Researcher: What surface does this 68-residue minibinder cover on the DUF7884 domain-containing protein from Bacteria candidate phyla?

The target sequence, which may be one domain of the protein, is: MASELSQRAAGVLRQVFANVQADFCFRLWDGTVVAFGTGAPAFTVVIYASATFVRLMRDPSPLVFGEAYVESAIDIEGDLFAAMHVATALESLRLPLAQRLRLLLSICPAALRPPPRQTPA

The starting binder is: HMKPWPGESPEELEERRRVYLISLAMLSELMDYYQAKIDAAGGRNDAADRRAYAKAEALYKQFEAMLQ

The predicted pose of the binder on its target:
């Protein structure tokens, strides 16, 4: 796996989770760790392949994340309930409107829609 | 219904309850999704979808138990 792609992924994750107040980390396919918070991580999200990361970034919905988890394309080591708490905390923090709406719509199956593109200048 | 953890405030308990309820809704949607895939496959090449369904169901039961 190319380290350049993992470094780009790390940058994206830092942007997406910049305002989340929780102790957790990601471990990418090349072993790169992206840590959040000031304490010991409550859980680690393991992303086994760059293709899985790209798929998640195309549609960063909780449903697509859950799909990846149950298909073992990602794994959560540690406190799964803390991981779900972080997901709901994104909703409680001032997330970009598209991400917040996507999380809310994941509770109502009839409201499945393509995510809007989030590329501010 | 849910018992507070030691030292858990009522606000923290309500937040935790909300997380569990959202998780159950997501897992129910995942189970429906994989059930439809299994049904459409008609018994062919569905082992991976059955494993995914089973994983979602196991998580559903874990979160469901936490609500009781």
């Amino acid at each position: 796996m190319a380290s350049e792609l993992s470094q780009r992924a790390a940058g994206v994750l830092r942007q997406v989770f910049a305002n989340v107040q929780a102790d957790f980390c990601f471990r990418l396919w090349d072993g790169t760790v992206v840590a959040f918070g000031t304490g010991a991580p409550a859980f680690t999200v393991v992303i086994y392949a760059s293709a899985t990361f790209v798929r998640l970034m195309r549609d960063p919905s909780p449903l697509v994340f859950g799909e990846a988890y149950v298909e073992s394309a990602i794994d959560i080591e540690g406190d799964l309930f803390a991981a779900m708490h972080v997901a709901t905390a994104l909703e409680s923090l001032r997330l970009p409107l598209a991400q917040r709406l996507r999380l809310l719509l994941s509770i109502c199956p009839a409201a499945l829609r393509p995510p809007p593109r989030q590329t501010p200048a | 219904h849910m018992k507070p953890w030691p030292g858990e405030s009522p606000e923290e308990l309500e937040e935790r309850r909300r997380v569990y309820l959202i998780s159950l809704a997501m897992l129910s949607e995942l189970m429906d999704y994989y059930q439809a895939k299994i049904d459409a496959a008609g018994g062919r090449n569905d082992a991976a979808d059955r494993r995914a369904y089973a994983k979602a169901e196991a998580l559903y039961k874990q979160f469901e138990a936490m609500l009781q």

Modeller: Its two helices cover a mostly helical surface. Hydrophobic target residues such as Leu63, Val70, Leu80, Phe81 and Met84 share the site with the more polar Glu67, Glu71, His85 and Thr88. All structures and effects here are computed predictions, unconfirmed by experiment. Each variant is compared with the current lead, initially the starting binder.

Researcher: What does Lys55 to Trp do, in the binder's second helix?

Modeller: It is expected to hurt. Lys55 lies against target Tyr69 and Val70 and donates a hydrogen bond to the Tyr69 backbone. The variant cannot be placed reliably on the target, perhaps because a rigid indole cannot reproduce lysine's flexible reach. Lysine stays.

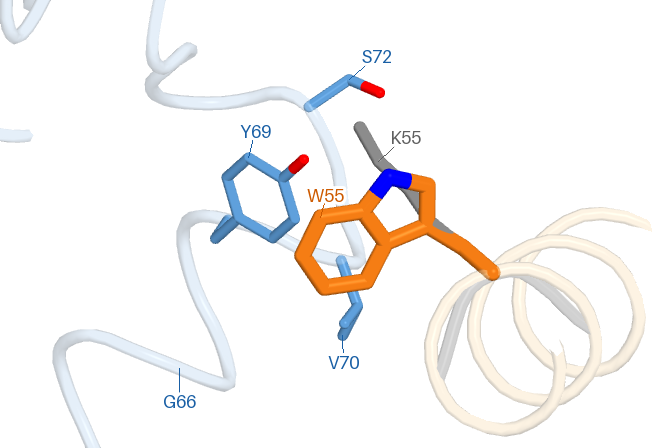
Lys55 to Trp, overlaid on the earlier pose near target Tyr69 and Val70, with the old side chain gray, the new one orange and target residues blue. Here and below, any dashes link polar atoms that lie close in one sampled model; some don't hold up in repeat predictions, and the text doesn't count them.

Researcher: And Glu15 to Asp, in the first helix?

Modeller: Little change is expected, so the current lead stands. Glu15 rests against target His85, and aspartate forms a hydrogen bond with it. The shorter acid apparently serves about as well.

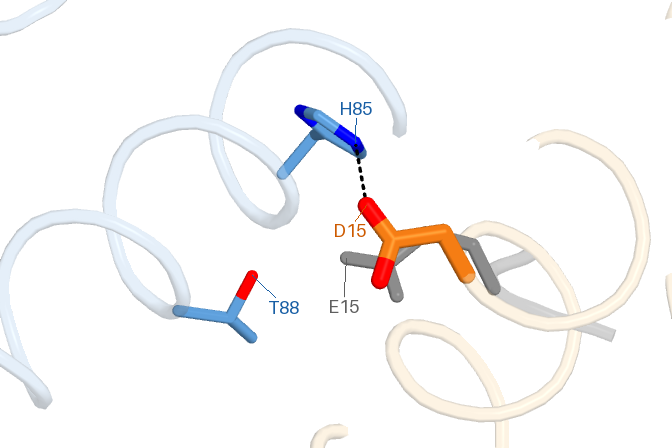
Glu15 to Asp beside target His85 and Thr88.

Researcher: What about Leu30 to Ile, further along that helix?

Modeller: That is expected to be neutral, and leucine remains. Leu30 touches target Leu63, Gly66, Glu67 and Val70, while isoleucine keeps Leu63 and Gly66. Its similar size and hydrophobicity may preserve the packing that matters.

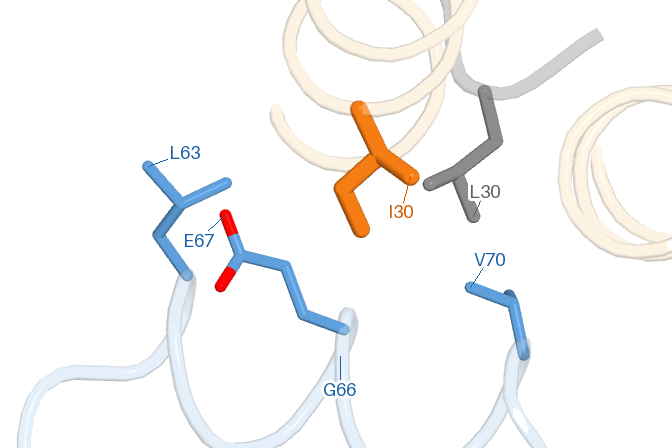
Leu30 to Ile with target Leu63, Gly66, Glu67 and Val70.

Researcher: How does Val19 to Trp fare, also in the first helix?

Modeller: It is expected to hurt, so valine stays. Val19 nestles against target Met84, His85 and Thr88. With tryptophan there is no dependable bound arrangement, which suggests too little room for the large ring.

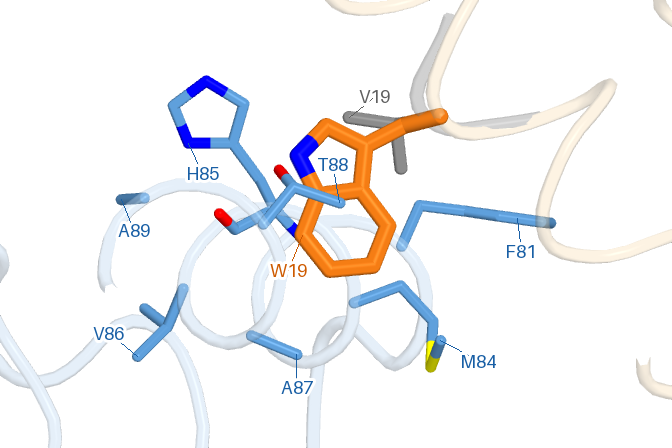
Val19 to Trp, overlaid on the earlier pose near target Met84, His85 and Thr88.

Researcher: And Ala25 to Gly, in the same helix?

Modeller: No real difference is expected. Neither residue touches the target consistently, and although neighbouring binder Met26 loses contact with target Met84, that has no evident cost. Alanine is retained.

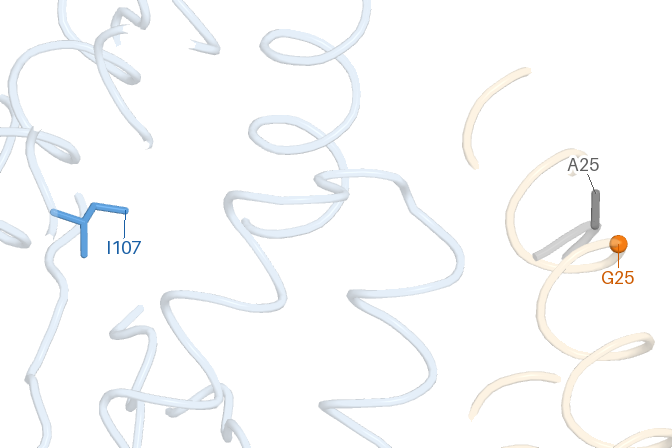
Ala25 to Gly with target Ile107.

Researcher: What happens with Tyr33 to Phe, which removes a hydroxyl from the first helix?

Modeller: It is expected to leave things about level, and is not adopted. Tyr33 leans on target Glu67 and hydrogen-bonds to it, whereas phenylalanine only grazes it. That bond seems to add little, possibly because water competes for both partners.

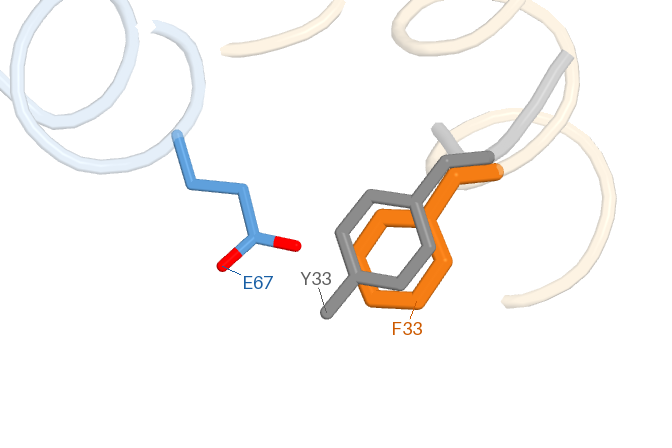
Tyr33 to Phe beside target Glu67.

Researcher: What about Met26 to Tyr, on that helix too?

Modeller: Its expected effect is negligible. Met26 contacts target Pro62 and Met84. Tyrosine meets Pro62 and Leu63 and adds a hydrogen bond to target Glu91, so the gains and losses may simply balance. The current lead is unchanged.

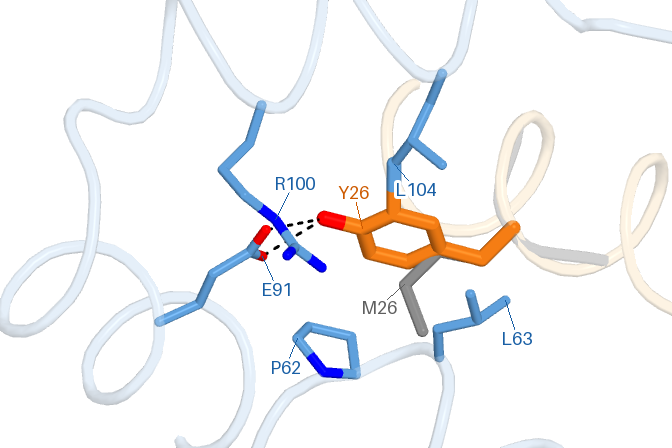
Met26 to Tyr near target Pro62, Leu63 and Glu91, with the old binder overlaid on the new pose.

Researcher: Back at binder position 30, what does Leu30 to Phe do?

Modeller: This mutation is expected to hurt and is set aside. Leucine fits against the target helix around Gly66, but the phenylalanine variant has no well-defined placement. Since isoleucine is tolerated, I infer that the spot suits an aliphatic side chain better than a broad, flat ring.

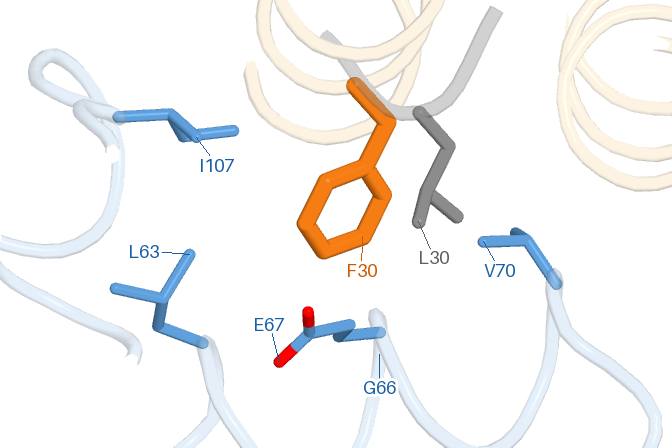
Leu30 to Phe with target Leu63, Gly66, Glu67 and Val70.

Researcher: And Glu15 to Trp?

Modeller: It is expected to hurt, so glutamate stays. In place of an acid resting on target His85 there is a bulky aromatic, and the binder's position becomes uncertain. Either the size or the lost charge could be responsible.

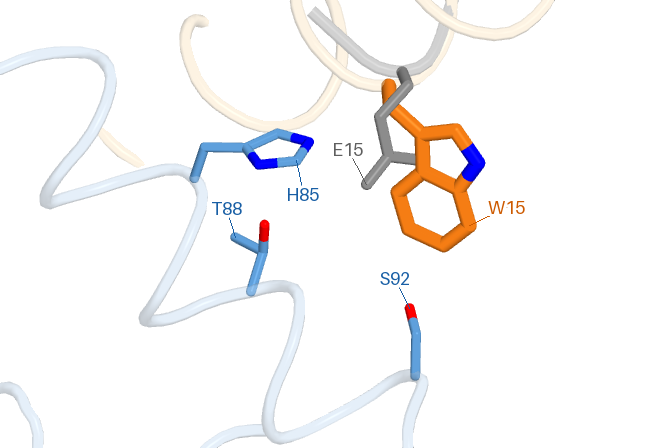
Glu15 to Trp, overlaid on the earlier pose near target His85, Thr88 and Ser92.

Researcher: How about Tyr20 to Leu, in the first helix?

Modeller: That is expected to help, and the variant becomes the current lead. Both side chains lie against target Phe81, so the contacts alone do not explain the gain. Leucine may fit that ring more comfortably, with no hydroxyl to accommodate.

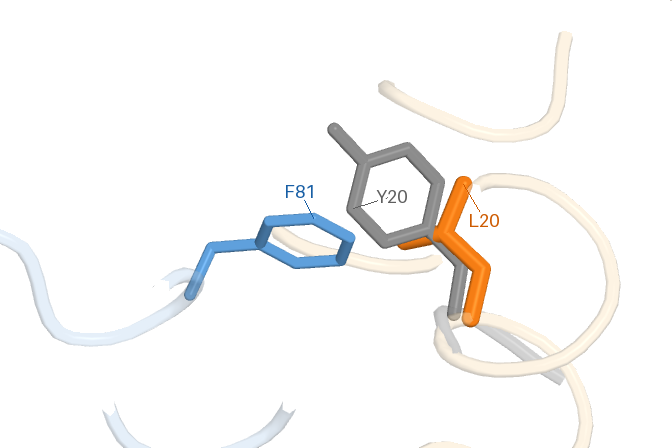
Tyr20 to Leu beside target Phe81.

Researcher: With Leu20 in place, what does Leu30 to Ser do?

Modeller: It is expected to hurt badly and is dropped. In the current lead, Leu30 covers target Leu63, Gly66 and Glu67, while the serine variant yields no trustworthy complex. A small polar group probably leaves that surface poorly covered. Together with isoleucine and phenylalanine, this points to a medium-sized aliphatic residue.

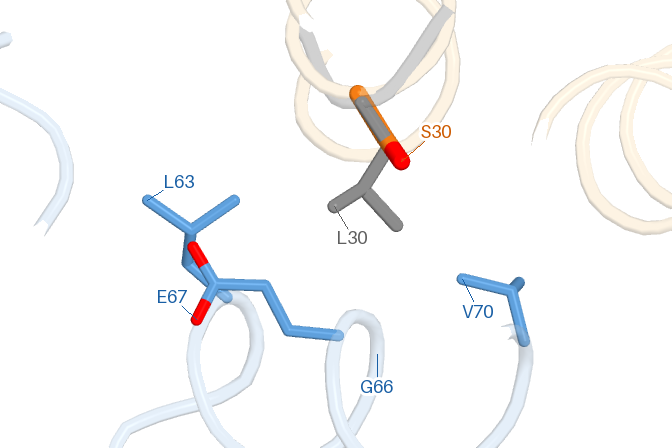
Leu30 to Ser, overlaid on the earlier pose near target Leu63, Gly66, Glu67 and Val70.

Researcher: What about Arg16 to Leu, early in the first helix?

Modeller: This is also expected to hurt a great deal, so arginine remains. Arg16 lies against target Phe81, and with leucine the binder cannot be positioned with confidence. Arginine's long reach and positive charge can suit an aromatic ring, so hydrophobicity alone may be a poor substitute.

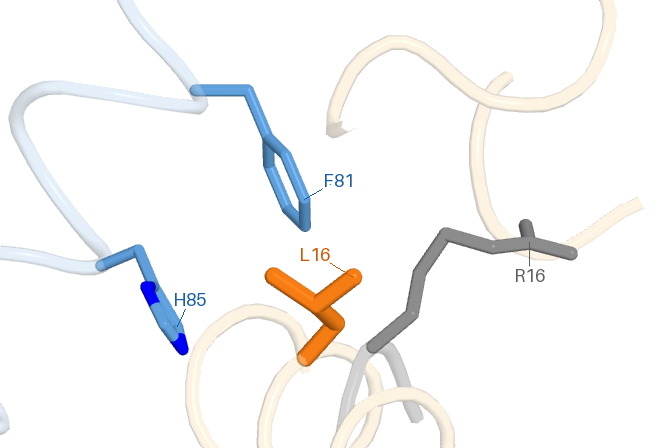
Arg16 to Leu with target Phe81 and His85.

Researcher: And Met66 to Ser, near the end of the second helix?

Modeller: It is expected to hurt. Met66 also touches target Phe81, whereas serine makes no lasting contact with the target. It is probably too short and polar to cover the ring, and methionine is kept.

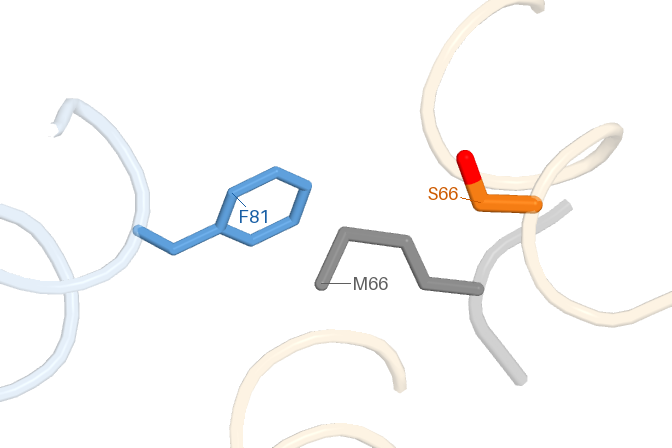
Met66 to Ser beside target Phe81.

Researcher: How does Glu15 to Ser compare?

Modeller: Serine is expected to hurt here and is not taken forward. In the current lead, Glu15 both touches and hydrogen-bonds to target His85, which serine scarcely reaches. With aspartate tolerated and tryptophan disfavored, an acid seems preferred at this position.

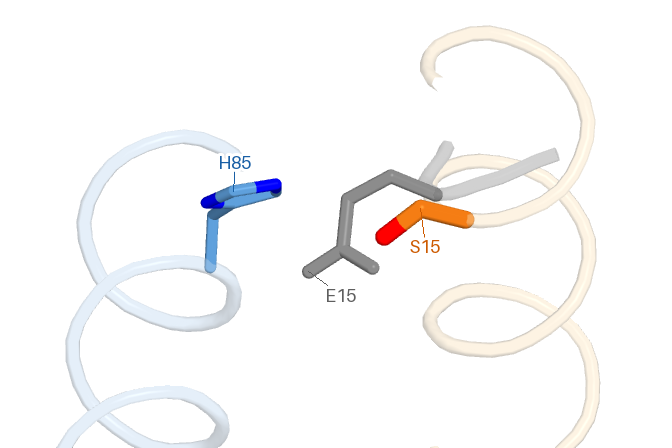
Glu15 to Ser beside target His85.

Researcher: What does Leu59 to Ala do, in the second helix?

Modeller: It is expected to help greatly, and joins Leu20 in the current lead. Leu59 presses against target Tyr69 and Leu80, while alanine just brushes Leu80. Elsewhere, binder Val19 regains contact with target Thr88 and binder Leu30 with target Val70, though binder Glu15 loses both its packing and its hydrogen bond with target His85. Removing bulk may let the helices settle better as a whole, outweighing those losses.

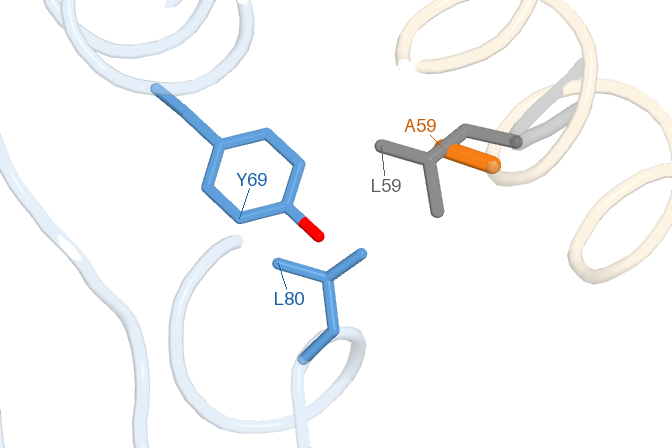
Leu59 to Ala with target Tyr69 and Leu80.

Researcher: On that background, what about Met26 to Val?

Modeller: Valine is expected to help and is carried forward. In the current lead, Met26 contacts target Leu63, Gly66 and Met84. Valine sits against Pro62 and Leu63, and binder Ile22 now reaches target Pro62 too. Tyrosine touches the same pair without benefit on the earlier background, so the gain may come from valine's compact shape.

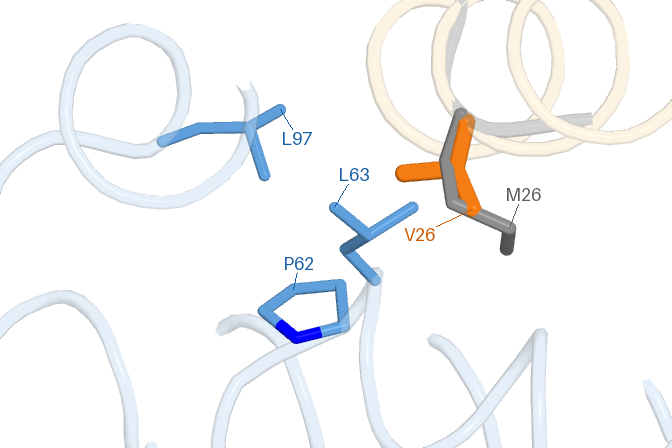
Met26 to Val near target Pro62, Leu63 and Leu97, with the old binder overlaid on the new pose.

Researcher: And Phe63 to Trp, in the second helix?

Modeller: That is expected to hurt severely, so phenylalanine stays. Both rings contact target Leu80, Phe81 and Met84, which leaves the drop unexplained by contacts. The larger indole might hold the helix at a less favorable distance or angle.

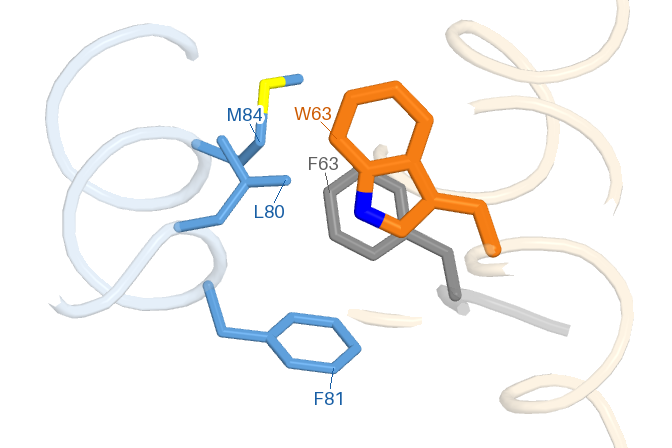
Phe63 to Trp with target Leu80, Phe81 and Met84.

Researcher: Which design comes out best overall?

Modeller: The one combining Tyr20 to Leu, Met26 to Val and Leu59 to Ala. It is predicted to be far better than the start, with a confidently modelled interface.

Its sequence is: HMKPWPGESPEELEERRRVLLISLAVLSELMDYYQAKIDAAGGRNDAADRRAYAKAEAAYKQFEAMLQ

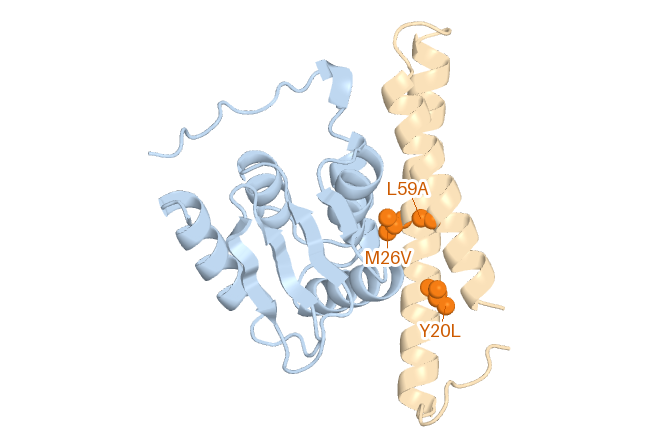
The whole final complex, with the target pale blue, the binder pale orange and side chains that differ from the start as orange spheres.

Researcher: So what does this target want from a binder?

Modeller: The predictions favor closely sized, mostly hydrophobic packing. Target Phe81 is surrounded by binder Arg16, Val19, Leu20, Phe63 and Met66. Here they favor arginine over leucine at 16, aliphatic residues at 19 and 20, a single aromatic ring at 63 and a long nonpolar chain at 66. Along the target helix from Pro62 to Val70, they favor a compact valine at binder position 26 and leucine or isoleucine at 30. Position 59 does much better with alanine than with leucine, despite touching less.

Among the binder's polar contacts, Lys55 is worth keeping, with hydrogen bonds to the target's Tyr69 backbone and Ser72 in the final model. Binder Tyr34 bonds to target Glu71, though no variant tests it. An acid at 15 is favored in the earlier designs but lies outside the final interface.

The predictions argue against tryptophan at binder positions 15, 19, 55 and 63, phenylalanine at 30, and serine at 15, 30 and 66. Gaining a hydrogen bond at 26 or losing one at 33 changes little, so the fit of the two helices appears to matter more than adding contacts.